Scientist: The target is TonB from Chromatiaceae, a protein that helps power nutrient uptake across the bacterial outer membrane. The binder is a 72-residue minibinder.

Target: MHAGTTPSKRTESRTEQTGVDRPARPIAGNPPPRYPRRARRQGVEGRVLIRVVVGADGRVGATTLIESSGHRLLDDAALRAVARWRFAPAWQAGRAVAAQLTVPVIFRLESG

Starting design: QPDSIAFVGAIKDVKPEDYTKEELIKIAKKDYKKKAKEYGYKYDENASQYVEYDEEDNILYFAFLHDLTKKR

The two are predicted to dock like this:
Amino acid sequence: MHAGTTPSKRTESRTEQTGVDRPARPIAGNPPPRYPRRARRQGVEGRVLIRVVVGADGRVGATTLIESSGHRLLDDAALRAVARWRFAPAWQAGRAVAAQLTVPVIFRLESG
Amino acid sequence: QPDSIAFVGAIKDVKPEDYTKEELIKIAKKDYKKKAKEYGYKYDENASQYVEYDEEDNILYFAFLHDLTKKR
Repeated sequence: MHAGTTPSKRTESRTEQTGVDRPARPIAGNPPPRYPRRARRQGVEGRVLIRVVVGADGRVGATTLIESSGHRLLDDAALRAVARWRFAPAWQAGRAVAAQLTVPVIFRLESG
Repeated sequence: QPDSIAFVGAIKDVKPEDYTKEELIKIAKKDYKKKAKEYGYKYDENASQYVEYDEEDNILYFAFLHDLTKKR
């Protein structure tokens, strides 16, 4: 037998009001790295892997090149761009916290 | 395992007289979908995006910030 909708006590067994762990994620409108002109002309492609410290305020602090693309032009473009990004901060237990995350930046050329 | 990934691309030989801004965005999203699949990630319709056309070189630049924390 359902007790019907006489209420409020059962809603307290739902703990969805406590903070949910959330990773940091980039906001909309972050400017991308440009594909460097020399790299485009030389047909250079690759992946740059960057460790990023995001503060509780969503700002990028430290950036560290974890894995080079093998091409300094791509590495530098990725690092410069990511350093200027903003993030929605990570959340834990109902408050924003600093976090480290890894950001791959993939450069690929297409001819249409 | 990363929590986000940026797909940065350029498409050469894109003439501005052939496309509207909306069409250029669709071309960029098509490339993003292709790259996401190639790297084993499901397309995220809500990925943060940046699309810019470079008239000097006739190149469509774009980036999509894929949020991997929303995996299903």

Where does it sit?

Colleague: Its first strand pairs with the target strand running through P104, I106 and R108. Its other strands reach the target's loop around P32, the nearby W85, and the helix carrying R37 and R40. All structures and binding effects here are computed, with nothing measured.

Scientist: Round one is A6I. In the binder's first strand, A6 makes backbone hydrogen bonds to target P104 and I106 and touches V105. What happens?

Colleague: It ranks better and becomes the running best. I6 keeps those contacts and also reaches target P33, W85 and V103. The larger, branched side chain probably fills hydrophobic space that alanine leaves empty.

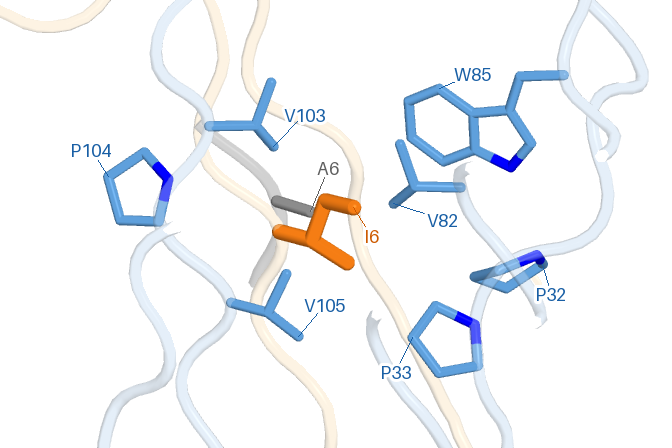
A6I near target P33, W85, V103 and V105, with the old side chain gray, the new one orange and target residues blue. Each close-up shows one of several predicted models, with close polar atoms joined by dashes; a bond that most other predictions lack is treated as absent in the text.

Scientist: Next is V8E, along the same strand. V8 lies against target P33, Y35 and F107, its backbone bonded to I106 and R108.

Colleague: That is a large predicted loss, and it is dropped. The variant cannot be placed reliably, so there are no new contacts to read. Burying a charge among nonpolar rings is probably costly.

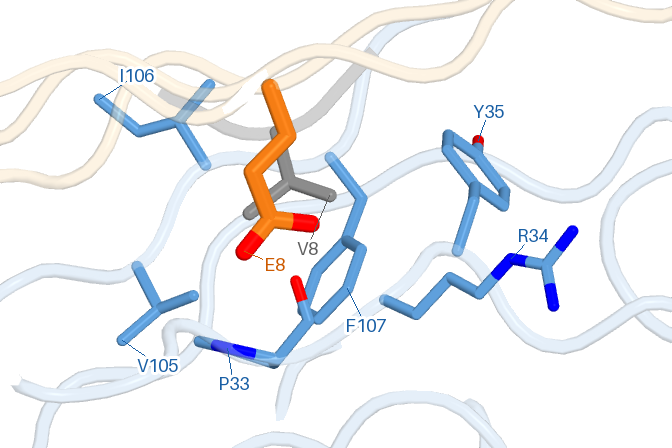
V8E, laid onto the earlier design's pose, near target P33, Y35 and F107.

Scientist: What about L65A? L65, in the binder's third strand, touches target P26 and W85.

Colleague: Predicted binding is reduced, so leucine stays. A65 makes no lasting contact with the target, and its methyl group is presumably too short to cover the tryptophan.

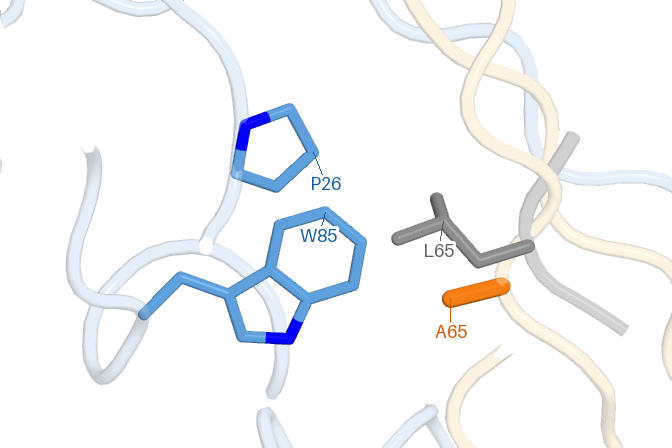
L65A beside target P26 and W85.

Scientist: Now S4L/D31Q/D57E. First-strand S4 only grazes target P26 and T102 to P104. Helix residue D31 sits near the like-charged target E110, and loop residue D57 forms salt bridges with target R37 and R40.

Colleague: The combination ranks far better and is the new running best. L4 nestles against target P26, F87, L101 and V103. Q31 touches E110 without the charge conflict, and E57 extends its salt bridges to R41. Added burial and better electrostatics could both help, but the credit cannot be divided.

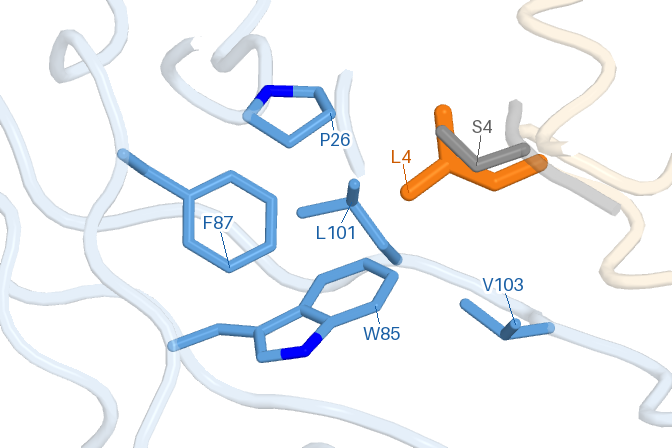
S4L among target P26, W85, F87, L101 and V103.

Scientist: How does D3H/V8Y/T69D fare? Loop residue D3 hydrogen-bonds to target Q17 and T102 and touches L101. V8 rests against target P33, Y35 and F107, and loop residue T69 against P23.

Colleague: It is disfavored by the calculation and set aside. H3 and D69 lose their hold on the target. Y8 retains the nonpolar contacts and adds target L109 and a hydrogen bond to P33, but the pose shifts and its backbone now pairs with E110. Either the bulky ring or the lost loop contacts could be responsible.

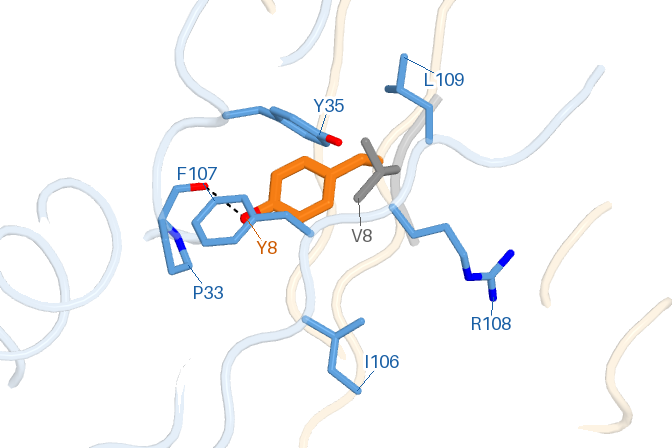
V8Y near target P33, Y35, F107 and L109, with the old binder laid onto the new pose.

Scientist: And Y50I? Y50, in the binder's second strand, leans on target P32.

Colleague: It ranks worse, so tyrosine remains. I50 still touches P32, and the contacts alone don't explain the loss. A flat aromatic face may suit the proline better than a branched chain does.

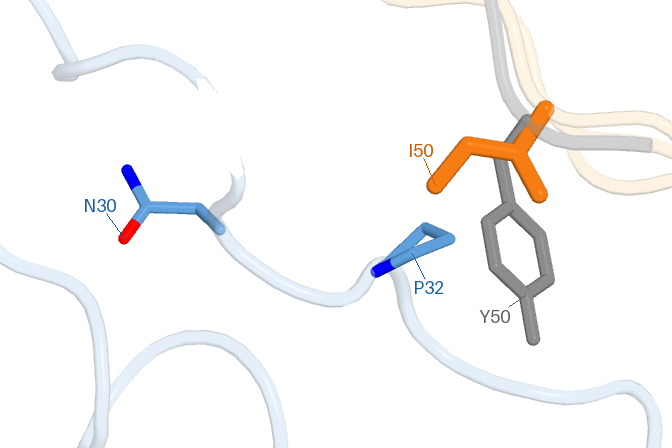
Y50I beside target N30 and P32.

Scientist: K12E reverses a charge in the first strand, where K12 touches target S111. What follows?

Colleague: Predicted binding is unchanged, and lysine is kept. E12 gains a salt bridge to target R40, while binder A10 loses its backbone bond to E110. The changes may offset each other.

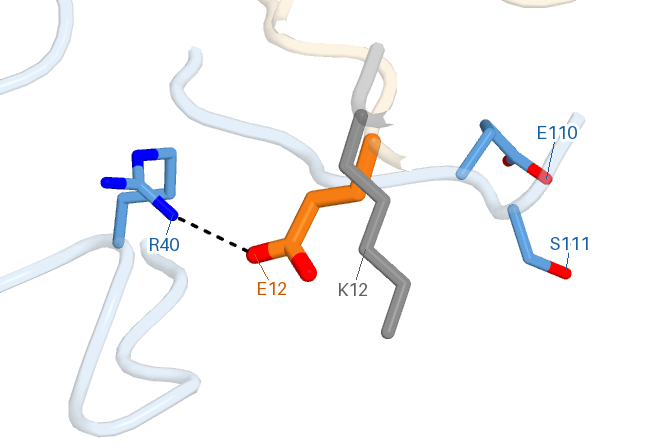
K12E with target R40, E110 and S111.

Scientist: Take D3G/L4V/D67V. D3 bonds to target Q17 and T102, L4 meets target P26, F87, L101 and V103, and third-strand D67 brushes target R25 and P26.

Colleague: The result is a predicted loss, and none is adopted. G3 lets go of the target, V4 reaches only P26 and W85, and V67 just skims P26. The thinner contact at the binder's N-terminus is a plausible cause, though no substitution is isolated.

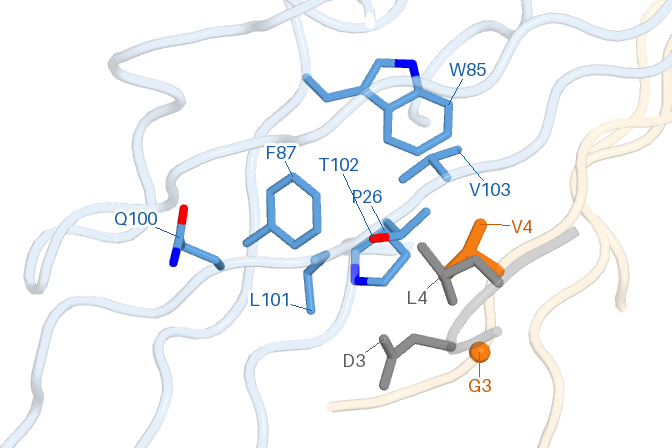
L4V and D3G near target P26, W85, F87, L101, T102 and V103.

Scientist: What does K35M do? K35, on the binder's helix, lies against target R108 and forms a salt bridge with E110.

Colleague: Predicted binding is improved, making this the running best. M35 rests on target I106 and R108, and binder K34 takes over the bridge to E110. Methionine probably covers that face of the target strand without placing a positive charge beside R108. Binder L4 also shifts toward target W85.

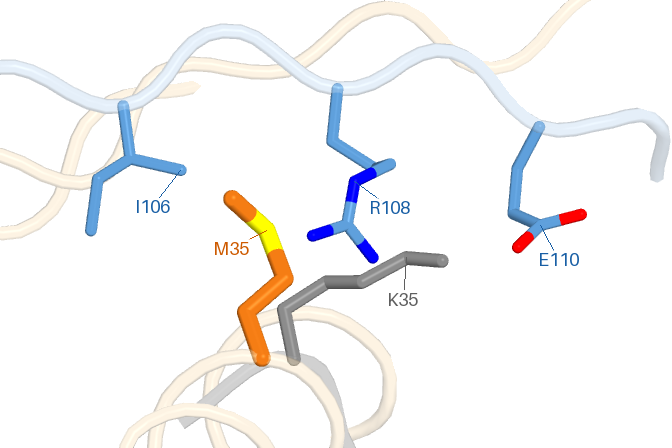
K35M with target I106, R108 and E110.

Scientist: Then I59V, in the third strand, where I59 touches target R40.

Colleague: The ranking holds steady and isoleucine stays. V59 still meets R40, so the extra carbon seems dispensable.

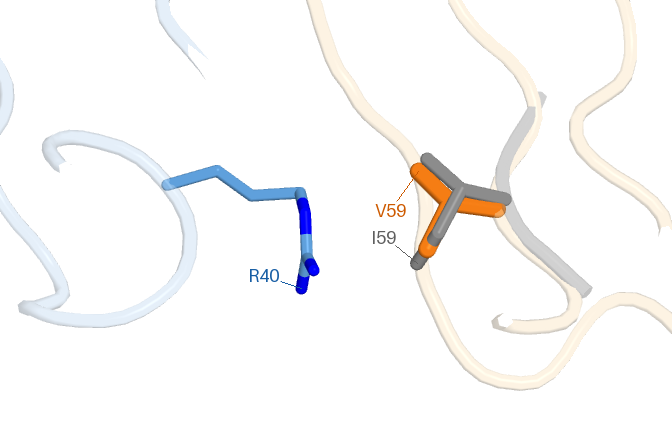
I59V beside target R40.

Scientist: And I5V? First-strand I5 sits against target P104.

Colleague: There is no real predicted change, and it isn't carried forward. V5 keeps the proline contact, which a smaller branched side chain apparently serves equally well.

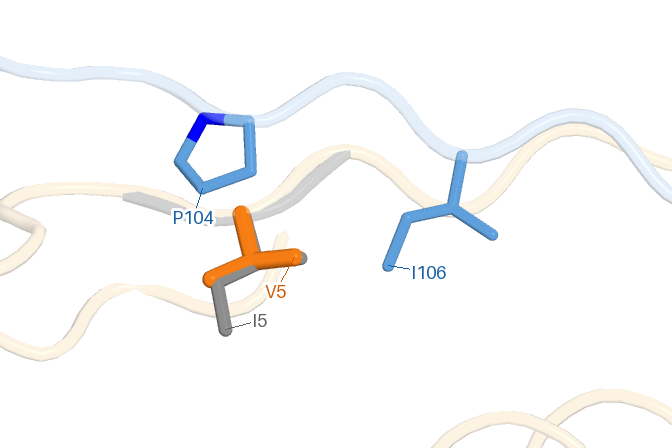
I5V near target P104 and I106.

Scientist: What about L65I? In the running best, L65 touches target W85.

Colleague: The two rank about level, so leucine is retained. I65 also reaches W85. Given the predicted loss with alanine, hydrophobic bulk seems to matter more here than exact shape.

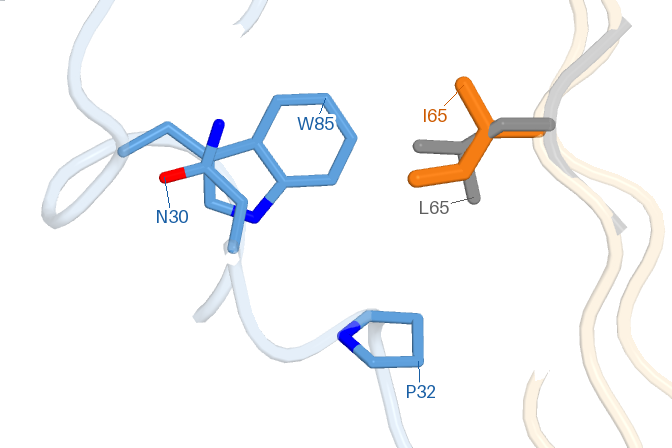
L65I with target N30, P32 and W85.

Scientist: Next comes I5D/I11F/M35R. I5 touches target P104, first-strand I11 touches target E110, and M35 covers target I106 and R108.

Colleague: It ranks far worse and is discarded. F11 spreads over target E110, S111 and G112, but D5 sets a charge against P104, and R35 gives up I106 while bringing a like charge near R108. Either new charge could be costly, and the phenylalanine can't be cleared.

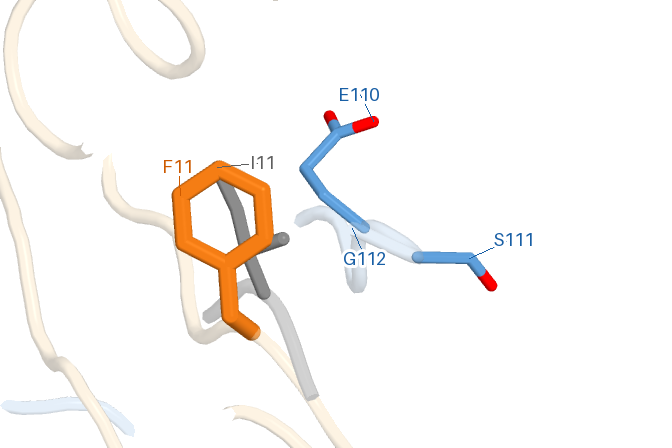
I11F beside target E110, S111 and G112.

Scientist: Consider D3P/K12R/A63R. D3 bonds to target Q17 and T102. K12 touches target S111 and pairs by backbone with E110 and G112. Third-strand A63 touches target P32.

Colleague: The calculation disfavors it, leaving the running best in place. P3 loses the hydrogen bonds, while R12 keeps its backbone pairing. R63 gains a bond to the backbone of target P32 but sits close to the positive R34. Repulsion there or the loss of D3 might explain it.

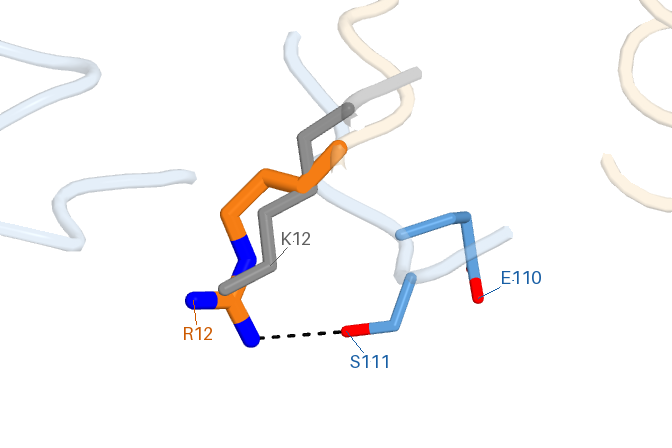
K12R near target E110 and S111.

Scientist: How does K12E do now that M35 is present? K12 starts with the same contacts to target E110, S111 and G112.

Colleague: Again predicted binding is unchanged, and K12 stays. E12 preserves the backbone bonds and bridges to target R40. That bridge may be worth little because water competes for both charges.

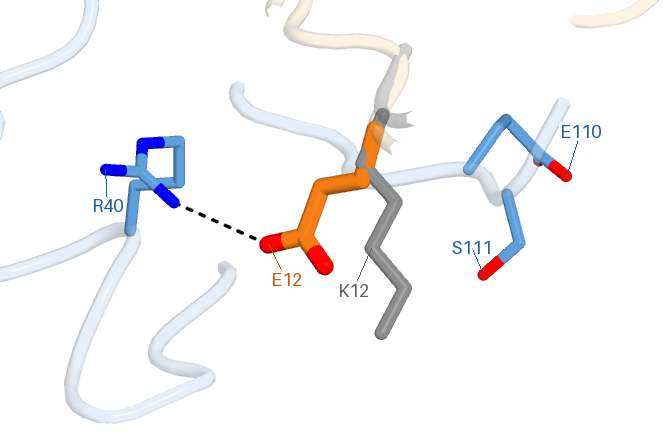
K12E alongside target R40, E110 and S111.

Scientist: And Q49E? Q49, in the second strand, has no consistent contact with the target.

Colleague: It is neither favored nor disfavored, and isn't kept. E49 doesn't engage the target either, which probably explains the indifference.

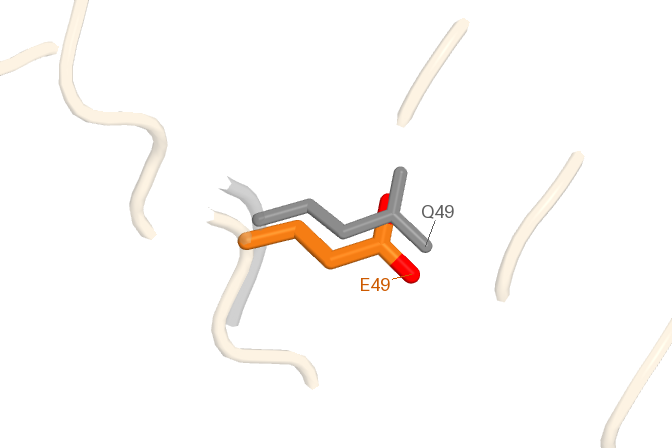
Q49E, with no target residue close enough to be drawn.

Scientist: What of Y50W? Y50 now touches target N30 and P32 and hydrogen-bonds to the N30 backbone.

Colleague: It ranks about the same, so tyrosine stays. W50 loses N30 but keeps P32. Since isoleucine ranks worse here, the aromatic ring seems more important than the hydrogen bond.

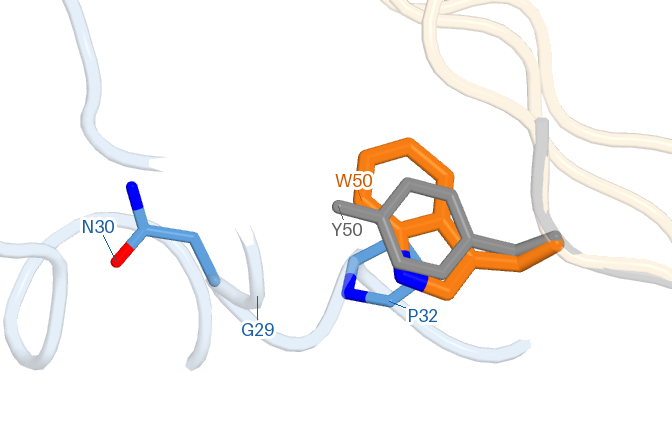
Y50W near target G29, N30 and P32.

Scientist: Now I5V/Y39F/Y50H. I5 meets target P104, helix residue Y39 meets target R47 and I106, and Y50 meets target N30 and P32.

Colleague: There is no clear predicted gain or loss, and the set is left behind. V5 and F39 keep their partners, and H50 keeps P32. This fits the idea that the rings matter more than the tyrosine hydroxyls, although effects could cancel.

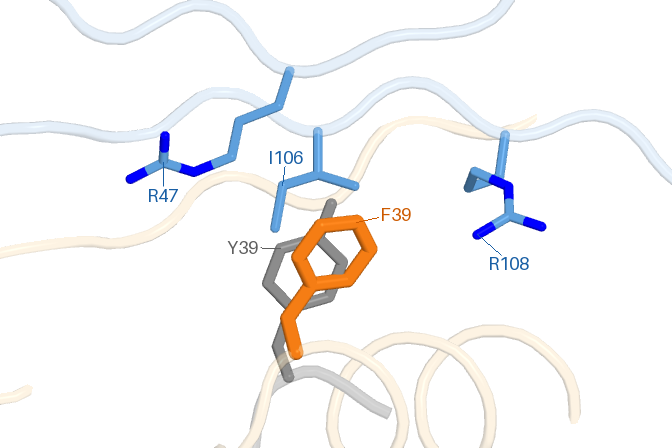
Y39F with target R47, I106 and R108.

Scientist: What happens with E57Y? Loop residue E57 forms salt bridges with target R40 and R41.

Colleague: Predicted binding stays level, and glutamate is retained. Y57 makes only glancing contact with target R37 and R40, so those salt bridges appear to contribute little.

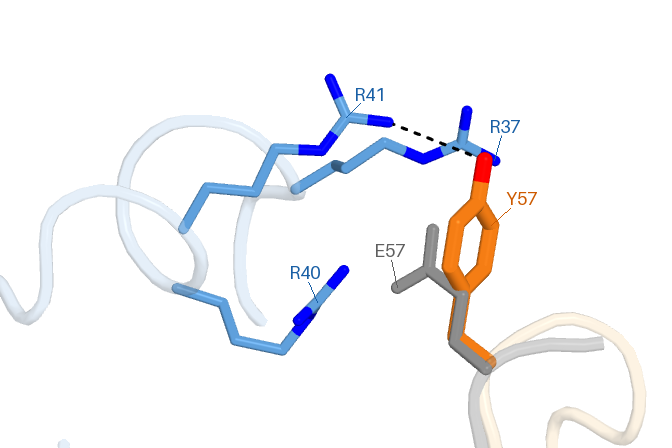
E57Y beside target R37, R40 and R41.

Scientist: Which design comes out best overall?

Colleague: The one carrying S4L/A6I/D31Q/K35M/D57E. It ranks far better than the start, and its interface is confidently predicted.

Final design: QPDLIIFVGAIKDVKPEDYTKEELIKIAKKQYKKMAKEYGYKYDENASQYVEYDEEENILYFAFLHDLTKKR

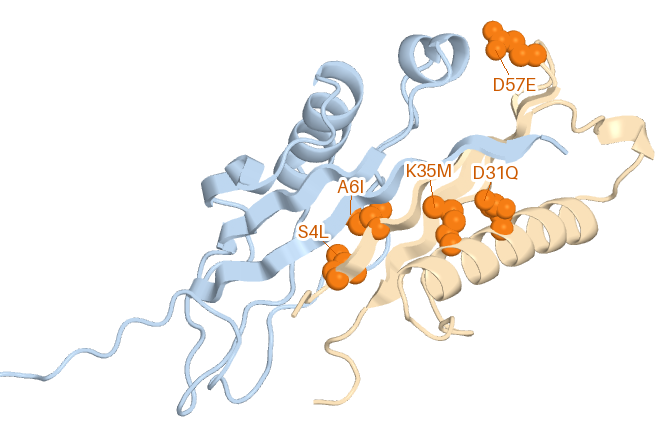
The whole final complex, with the target pale blue, the binder pale orange and side chains that differ from the start as orange spheres.

Scientist: So what does this target want from a binder?

Colleague: The predictions favor a strand paired along target P104 to G112, with nonpolar side chains filling the space beside it. Binder position 6 prefers isoleucine to alanine against target W85 and V103, and valine at 8 suits target Y35 and F107. Leucine at 4 fits the same hydrophobic patch, and D3 bonds to target T102, though the evidence for both comes only from combined substitutions.

Around that strand, the calculation favors methionine at binder position 35 over target I106 and R108, an aromatic ring at 50 against target P32, and leucine or isoleucine at 65 against target W85. Positions 5 and 59 accept valine or isoleucine, while added or lost salt bridges at 12 and 57 make little predicted difference.

The clearest things to avoid are an acidic residue at 8, alanine at 65 and isoleucine at 50. Less certainly, the predictions argue against replacing D3, putting a charge at 5, or placing arginine at 35 or 63, where it faces the target's own R108 or R34.